# Reading an acidic loop surface: one antibody against a pentapeptide repeat protein

A single glutamate sits at the heart of this site, and the binder surrounds it with a tyrosine and two arginines. Two aspartates and a tryptophan lie close by, so the surface offers both negative charge and an aromatic face.

The target is a pentapeptide repeat-containing protein from unclassified Nostoc, and the sequence shown may be only one of its domains. The binder is an antibody Fv, a paired heavy and light variable domain.

Target sequence: MRGVDLCNINLEGSILIIDLSGAILRKANLRNTLWGDHCSCQEADFSGSDFTGINNESSCVFLRCNFSNTIWNQADLWQSTFEDCDLTDVNFDNADFSEVKLYG

Starting design: VH: EVQLQQSGPELEKPGASVKISCKASGYVSKYLVFNWVKQSNGKSLEWIGNIDLEDGETSYNQKFKGRATLTVDKSSSTAYMQLKSLTSEDSAVYYCARSRKGRALFRYWGQGTTLTVSS VL: DIQMTQSPASLSASVGETVTITCRASKNIDKKLAWYQQKQGKSPQLLVYNANLRKEGVPSRFSGSGSGTQFSLKINSLQPEDFGSYYCQHLDEYLTTFGGGTKLEIK

Structure prediction before any mutation:
């Protein structure tokens, strides 16, 4: 998926089990998505995207992704990892951040 | 779509055994835990036990230990609950529900299986 | 061995009213509590977890609160579709327990 332009894509309610590394998903609608195991996500650009209500079922690892200006309202992020991600101006209102690891 | 599909209604005699199935589909993770819940008289909920899909480890409510047996078929992502030595008090709706290993949050439920035990 | 005492057992209210259902744990369970709604003839559905976090898609008129041993589910501005039964659950992977339930009838 490196360099693939998926800006403004509507994936609401989808089950995500593919490798999104290197993808460009700026301002995407990712509401109520389920993020499965073995989902590798490195160096993806999610800036401005809406993650409201996501479920990270399998504790995905996000590595060097851009999450600036994203919304995570009511997200269930239990045991997720964010390594070296851009979290500038992120909104985590009512998110479950129990056991989340953050760098940045 | 994440889904739990249970086997159909059962009618049994006292003293018999019954085996109810619950198949997970849509998305199946290595963290999936099947839970079984009895609902009596359309009202009270009782947790029976759970089973880990990956390794088959079980936990039981003491009230059901020795009478309920939980098993799983990993290749088909299907859990089974066997209940033996049935009495009329076992007449109920039985639900499976899935949780993620590490917490008992029942995010998805099967449709329920009605068991009727009568002479 | 944690008992969940839920009250009231039944409740009648009119559309537009605000109701509160309570659940008491016999021991401190921190915020390890969930609320479920069961509409007539359907499976239970998750509303609230970790005492106060709404599952996505659950209307904001549902709010959970509490910690330790005392918990509440508040339903503001009741709607006709809110009719049904409500259950609290102690979130314990090895021995989870439910409250006795509250049947909510709309006048």

Binder residues carry the prefix H: (heavy) or L: (light), and residues without a prefix belong to the target. Numbering runs sequentially along each chain. Every structure and every change in binding described here is computed by a model judging predicted interfaces; none is measured.

In the starting model, the glutamate is E57. H:Y27, in the first heavy-chain loop (CDR-H1), packs against it and against I15, I17, L34 and G36. From the third heavy-chain loop (CDR-H3), H:R98 forms a salt bridge with E57, while H:R103 and H:R107 pair with acids further along. The second light-chain loop (CDR-L2) covers N94, D96 and G53. Each candidate below is compared with the reference, the best design so far.

## R to S at position H:100, with N to L at position L:50

Q: Should R to S at position H:100, together with N to L at position L:50, be considered a gain-of-binding variant?

A: No, it is predicted to lose binding, by a large margin, and the reference stays. In CDR-H3, H:R100 hydrogen-bonds to the backbone of E57 and W78 and to S59, and packs on E57, S58 and W78. In CDR-L2, L:N50 hydrogen-bonds to D96. The model finds no reliable pose for the new pair. Serine is probably too short to replace arginine's reach, and leucine cannot make the side-chain hydrogen bond, but this candidate cannot divide the blame.

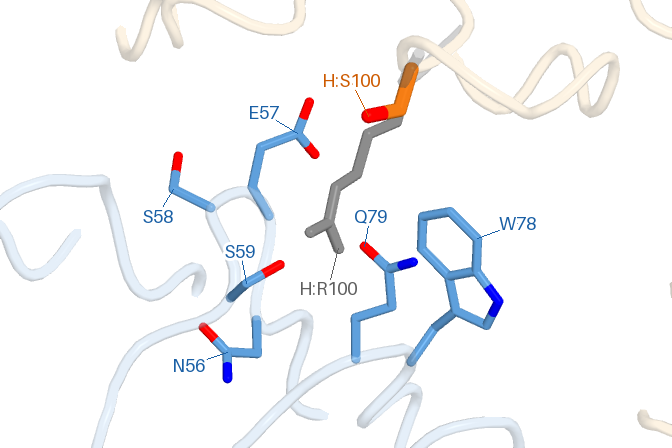
H:R100S laid onto the earlier design's pose, with the old side chain in gray, the new one in orange and target residues N56, E57, S58, S59, W78 and Q79 in blue. Throughout, dashed lines are the polar contacts of just the one model drawn; the description keeps to bonds found in a majority of the models.

## Y to F at position H:31, with R to N at position H:100

Q: Does changing Y to F at position H:31 and R to N at position H:100 hurt the binder's binding?

A: Yes, it is predicted to hurt binding badly, and the reference is unchanged. H:Y31, in CDR-H1, packs on S58; H:R100 holds the contacts just described. Again the model cannot settle on a trustworthy pose. Asparagine is polar but shorter than arginine and uncharged, which may leave that network unfilled. The share owed to phenylalanine stays unknown.

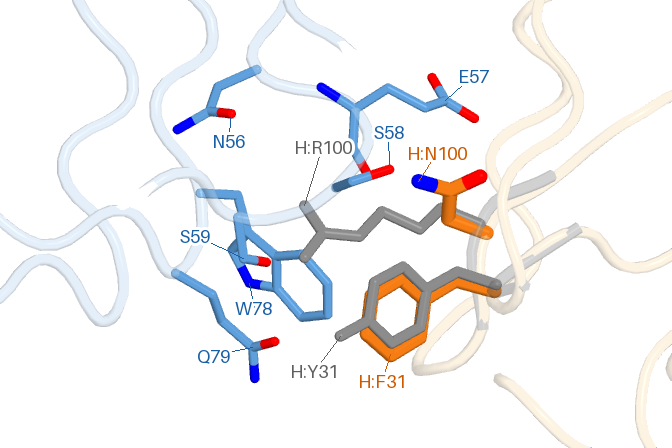
H:R100N and H:Y31F laid onto the earlier design's pose, near target residues N56, E57, S58, S59, W78 and Q79.

## Y to E at position H:31, with E to H at position L:56

Q: I'm sorry to bother you, but could you say whether Y to E at position H:31 with E to H at position L:56 is a favourable change for binding the target?

A: Yes, favourable: predicted binding improves, and both replacements carry forward into the new reference. H:E31 still packs on S58, as the tyrosine did. In CDR-L2, L:E56 packs only on G53, whereas L:H56 packs on N32, G53 and Q74 and hydrogen-bonds to Q74. The histidine's wider contact may contribute, though the pair alone cannot prove it.

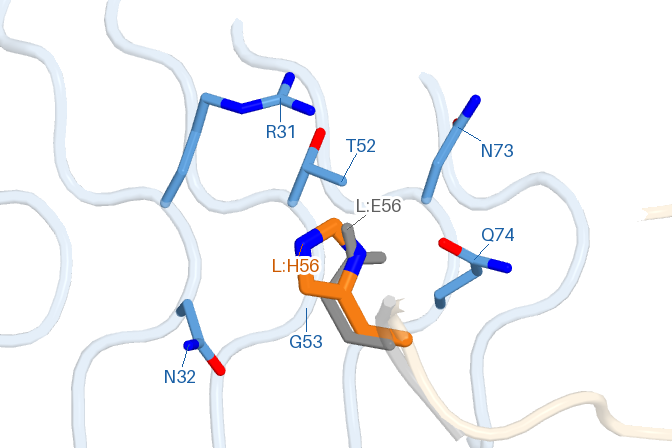
L:E56H beside target residues R31, N32, T52, G53, N73 and Q74.

## L to S at position L:95

Q: Rate L to S at position L:95: helps, hurts, or neutral?

A: Neutral, by the model's prediction, so the reference keeps its leucine. This residue sits in the third light-chain loop (CDR-L3) and has no steady target contact either before or after. That absence plausibly explains why swapping a greasy side chain for a small polar one matters so little.

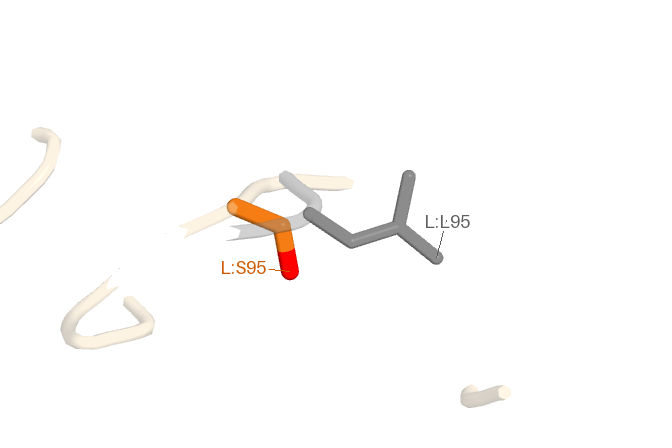
L:L95S, with no target residue close enough to be drawn.

## S to G at position H:29

Q: Should S to G at position H:29 be considered a gain-of-binding variant?

A: Yes, it is predicted to gain binding, and glycine joins the reference. H:S29, in CDR-H1, only grazes D37 and E57; H:G29 has just a marginal contact with D37. No new interaction accounts for the gain, so the contacts leave it unexplained.

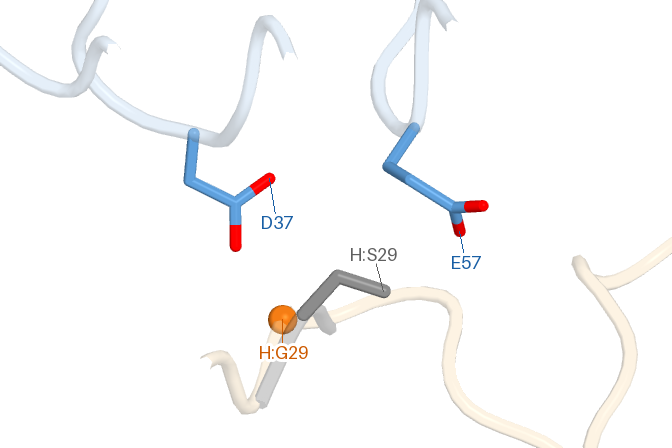
H:S29G near target residues D37 and E57.

## H to E at position L:56

Q: Does H to E at position L:56 hurt the binder's binding?

A: Yes, it is predicted to hurt binding, and the reference keeps histidine. L:H56 packs on N32 and G53 and hydrogen-bonds to Q74; glutamate keeps only the packing on G53. Because this replacement is tested alone, it supports histidine as a useful part of the earlier paired gain. The likely reason is its broader contact with this polar patch.

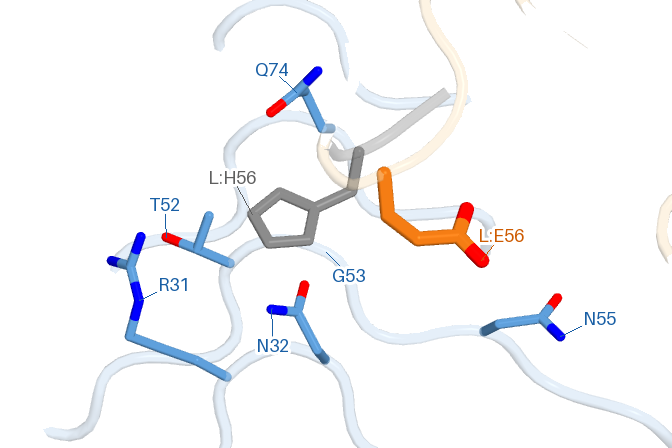
L:H56E beside target residues R31, N32, T52, G53, N55 and Q74.

## R to S at position H:100

Q: I'm sorry to bother you, but could you say whether R to S at position H:100 alone is a favourable change for binding the target?

A: No, unfavourable: the predicted loss is large, and arginine stays in the reference. H:R100 now hydrogen-bonds to the backbone of N56 and W78 and to S59, while packing on E57, S58 and W78. H:S100 keeps hydrogen bonds only to E57 and its backbone. The short side chain probably cannot span the same surface, and here no second edit clouds the result.

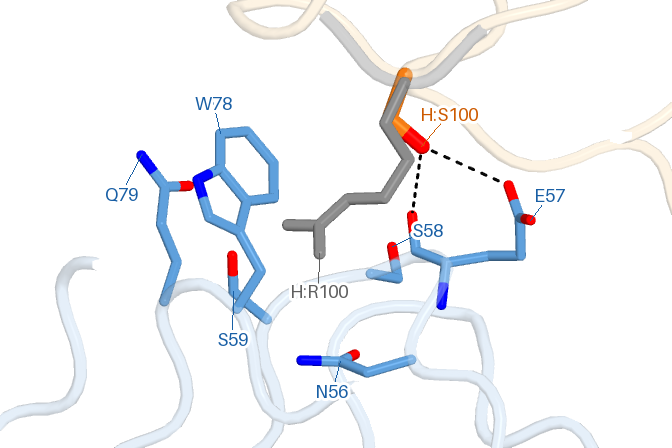
H:R100S among target residues N56, E57, S58, S59, W78 and Q79.

## Y to F at position H:27, with R to H at position H:107

Q: Rate Y to F at position H:27 with R to H at position H:107: helps, hurts, or neutral?

A: Hurts, with a large predicted loss; the reference stands. H:Y27 packs on I15, I17, L34, G36 and E57 and hydrogen-bonds to the backbone of D37. H:R107, in CDR-H3, packs on N55 and D76 and forms a salt bridge with D76. The model offers no dependable pose for the pair. Phenylalanine lacks the hydroxyl and histidine is a weaker partner for an acid, so either could contribute.

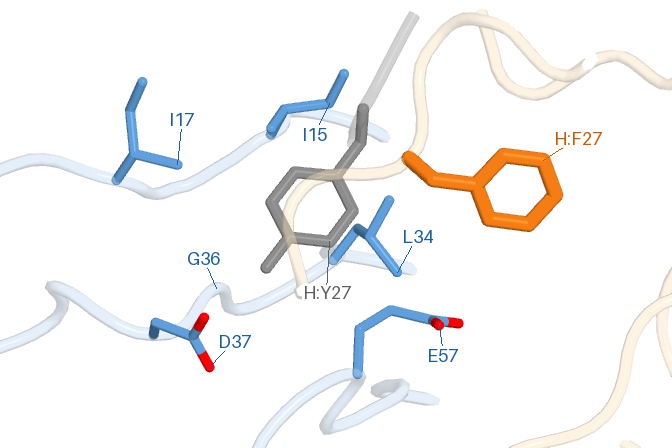
H:Y27F in its pocket of target residues I15, I17, L34, G36, D37 and E57.

## R to H at position H:103

Q: Should R to H at position H:103 be considered a gain-of-binding variant?

A: No, it is predicted to lose binding, again by a wide margin, and the reference keeps arginine. H:R103, in CDR-H3, forms salt bridges with D76 and D96 and packs on W78. Histidine retains the tryptophan contact but neither salt bridge. Losing charge pairing with two acids is the likeliest cause.

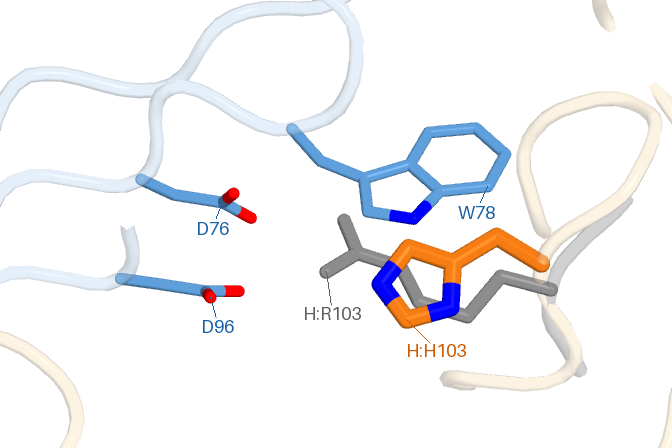
H:R103H facing target residues D76, W78 and D96.

## Y to R at position H:27, with L to M at position L:53

Q: Does changing Y to R at position H:27 and L to M at position L:53 hurt the binder's binding?

A: Yes, it is predicted to hurt binding severely, and neither replacement is kept. H:Y27 occupies the pocket around I15, I17 and L34, while L:L53, in CDR-L2, packs on N94 and D96. The variant's pose is too uncertain to read new contacts from. A charged arginine probably suits the greasy pocket poorly; methionine's effect cannot be separated.

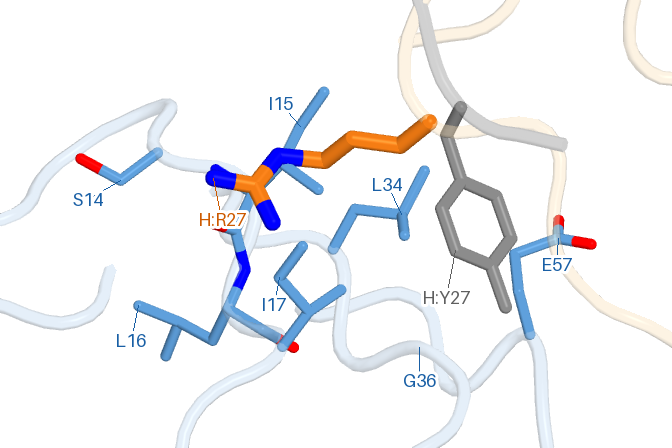
H:Y27R laid onto the earlier design's pose, with target residues S14, I15, L16, I17, L34, G36 and E57.

## Y to G at position H:27

Q: I'm sorry to bother you, but could you say whether Y to G at position H:27 is a favourable change for binding the target?

A: No, unfavourable, with a large predicted loss, so tyrosine remains in the reference. Glycine has no steady target contact, giving up all the tyrosine's packing and its hydrogen bond to the backbone of D37. H:L32 newly packs on E57, but that evidently does not compensate. With no side chain, glycine presumably leaves the pocket empty.

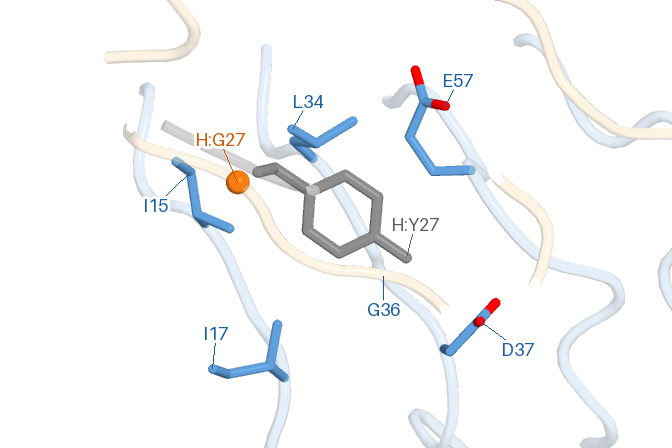
H:Y27G beside target residues I15, I17, L34, G36, D37 and E57.

## G to M at position H:26

Q: Rate G to M at position H:26: helps, hurts, or neutral?

A: Hurts, according to the prediction, and the reference keeps glycine. At this CDR-H1 position, both residues make only a fleeting contact with I15. H:E31 even gains packing on S58, so the listed contacts do not explain the loss.

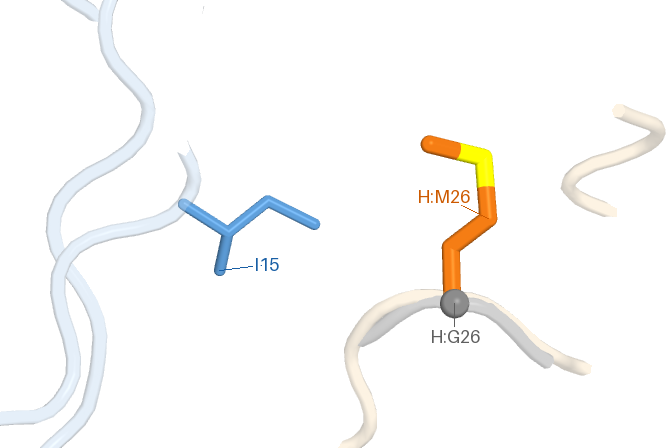
H:G26M near target residue I15.

## Y to W at position L:49

Q: Should Y to W at position L:49 be considered a gain-of-binding variant?

A: Yes, it is predicted to gain binding, and tryptophan enters the reference. L:Y49 is a framework residue next to CDR-L2 that packs on D96. L:W49 packs on A75, D76 and D96 and hydrogen-bonds to D96. The larger aromatic side chain likely helps by covering more of this surface.

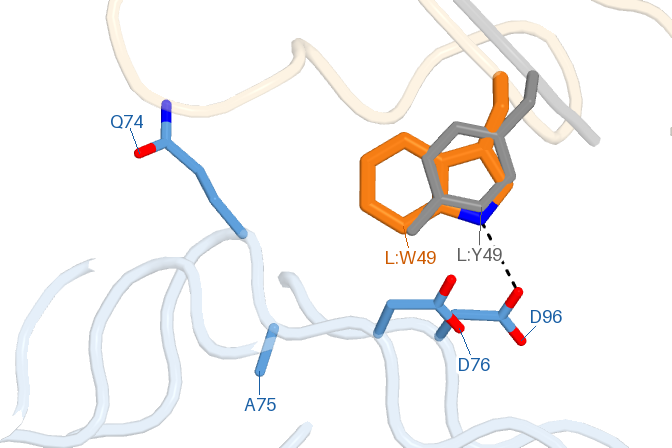
L:Y49W beside target residues Q74, A75, D76 and D96.

## R to Y at position H:98

Q: Does R to Y at position H:98 hurt the binder's binding?

A: Yes, it is predicted to hurt binding, so the reference retains arginine. H:R98, in CDR-H3, forms a salt bridge with E57. Tyrosine packs on E57 and hydrogen-bonds to it, but carries no positive charge. That missing charge is a reasonable explanation for the loss.

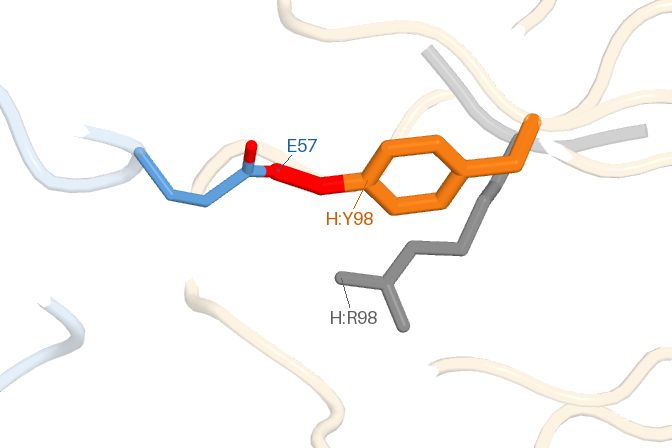
H:R98Y facing target residue E57.

## R to I at position H:98, with L to E at position H:105

Q: I'm sorry to bother you, but could you say whether R to I at position H:98 with L to E at position H:105 is a favourable change for binding the target?

A: No, unfavourable: a large loss is predicted, and the reference is untouched. H:R98 pairs with E57, while H:L105, also in CDR-H3, makes only slight contact with D76. The model reaches no convincing pose. Isoleucine cannot pair with an acid, and glutamate brings negative charge towards one, but their separate effects are unresolved.

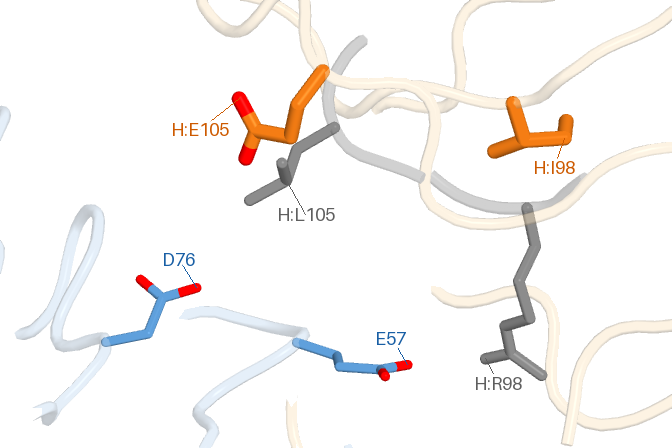
H:R98I and H:L105E near target residues E57 and D76.

## R to T at position H:107

Q: Rate R to T at position H:107: helps, hurts, or neutral?

A: Hurts, by prediction, and arginine stays in the reference. H:R107 packs on D76 and forms a salt bridge with it; threonine has only a glancing contact with E57. L:W49 also loses its packing on A75. The lost charge pairing probably matters most.

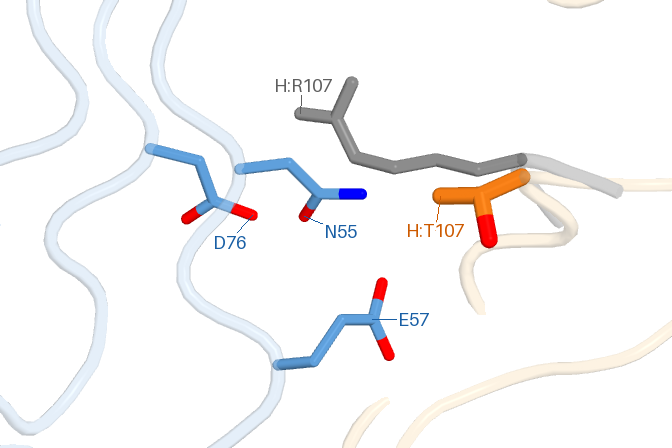
H:R107T beside target residues N55, E57 and D76.

## L to V at position L:53

Q: Should L to V at position L:53 be considered a gain-of-binding variant?

A: No, predicted binding is neutral, and the reference keeps leucine. L:L53 packs on N94, A95 and D96, while valine holds only A95. New hydrogen bonds appear elsewhere, from H:E31 to the backbone of S59 and from the backbone of L:R54 to Q74. These may offset the reduced packing.

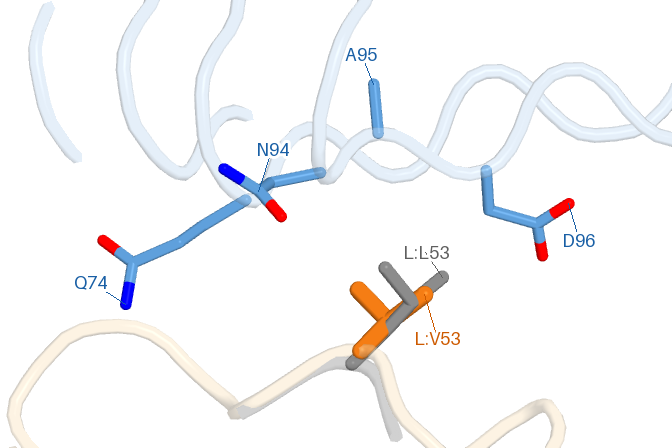
L:L53V near target residues Q74, N94, A95 and D96.

## K to E at position H:30

Q: Does K to E at position H:30 hurt the binder's binding?

A: No, predicted binding is essentially unchanged, and the reference keeps lysine. In CDR-H1, the backbone of H:30 hydrogen-bonds to D37 with either residue. Lysine also packs on D37; glutamate puts like charge near it but gains a hydrogen bond to H38. Those opposing effects may roughly cancel.

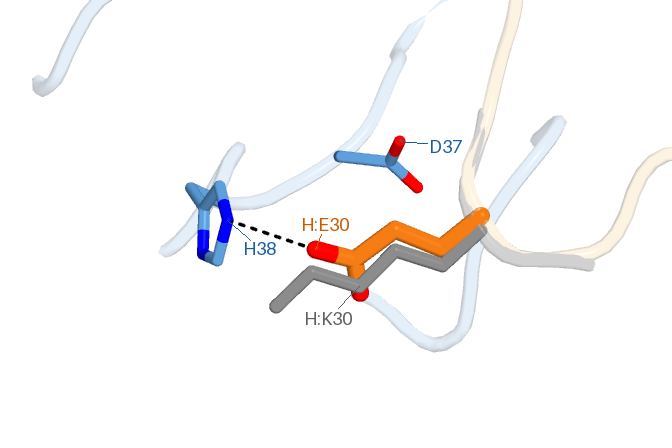
H:K30E near target residues D37 and H38.

## The design that stands at the end

The overall best is the reference after Y to W at position L:49. It combines that replacement with Y to E at position H:31, E to H at position L:56 and S to G at position H:29, and is predicted to bind far better than the starting design.

Final design: VH: EVQLQQSGPELEKPGASVKISCKASGYVGKELVFNWVKQSNGKSLEWIGNIDLEDGETSYNQKFKGRATLTVDKSSSTAYMQLKSLTSEDSAVYYCARSRKGRALFRYWGQGTTLTVSS VL: DIQMTQSPASLSASVGETVTITCRASKNIDKKLAWYQQKQGKSPQLLVWNANLRKHGVPSRFSGSGSGTQFSLKINSLQPEDFGSYYCQHLDEYLTTFGGGTKLEIK

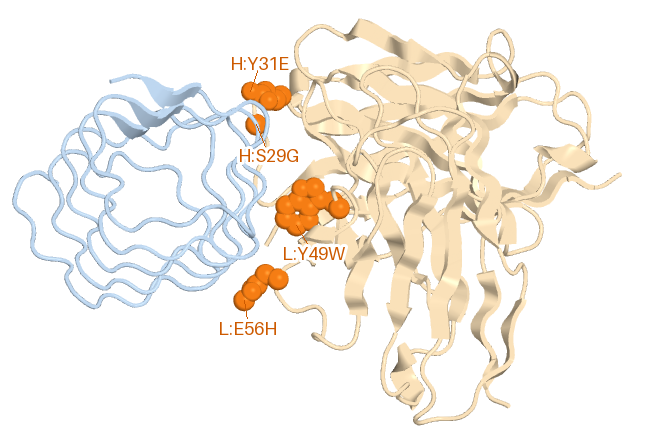
The whole final complex, with the target in pale blue, the binder in pale orange and the side chains that differ from the start as orange spheres.

## What this target wants from a binder

The predictions favor a positively charged CDR-H3 facing an acidic surface. H:98 and H:107 favor arginine, opposite E57 and D76, and H:103 favors arginine between D76 and D96. H:100 also favors arginine, for reach as well as hydrogen bonding: serine alone brings a large predicted loss.

At H:27, the predictions favor tyrosine, which combines an aromatic body for the pocket at I15, I17 and L34 with polar contact at D37. Glycine alone fails badly in the model; phenylalanine and arginine also do poorly, but only alongside other edits.

On the light chain, a broad aromatic at L:49 suits A75, D76 and D96, and histidine at L:56 suits N32, G53 and Q74 better than glutamate. L:53 tolerates leucine or valine, H:30 tolerates lysine or glutamate, and L:95 has little influence.

Some questions stay open. Glutamate at H:31 is never tested alone, nor is leucine at L:50. Glycine is favored at H:26 and H:29 without a clear contact-based reason.

What to avoid, then, is shortening or neutralizing the CDR-H3 arginines, or emptying the tyrosine pocket. Added negative charge near the target's acids deserves caution, not a ban: glutamate at H:105 appears only in a poor pair, while glutamate at H:30 is predicted to be harmless.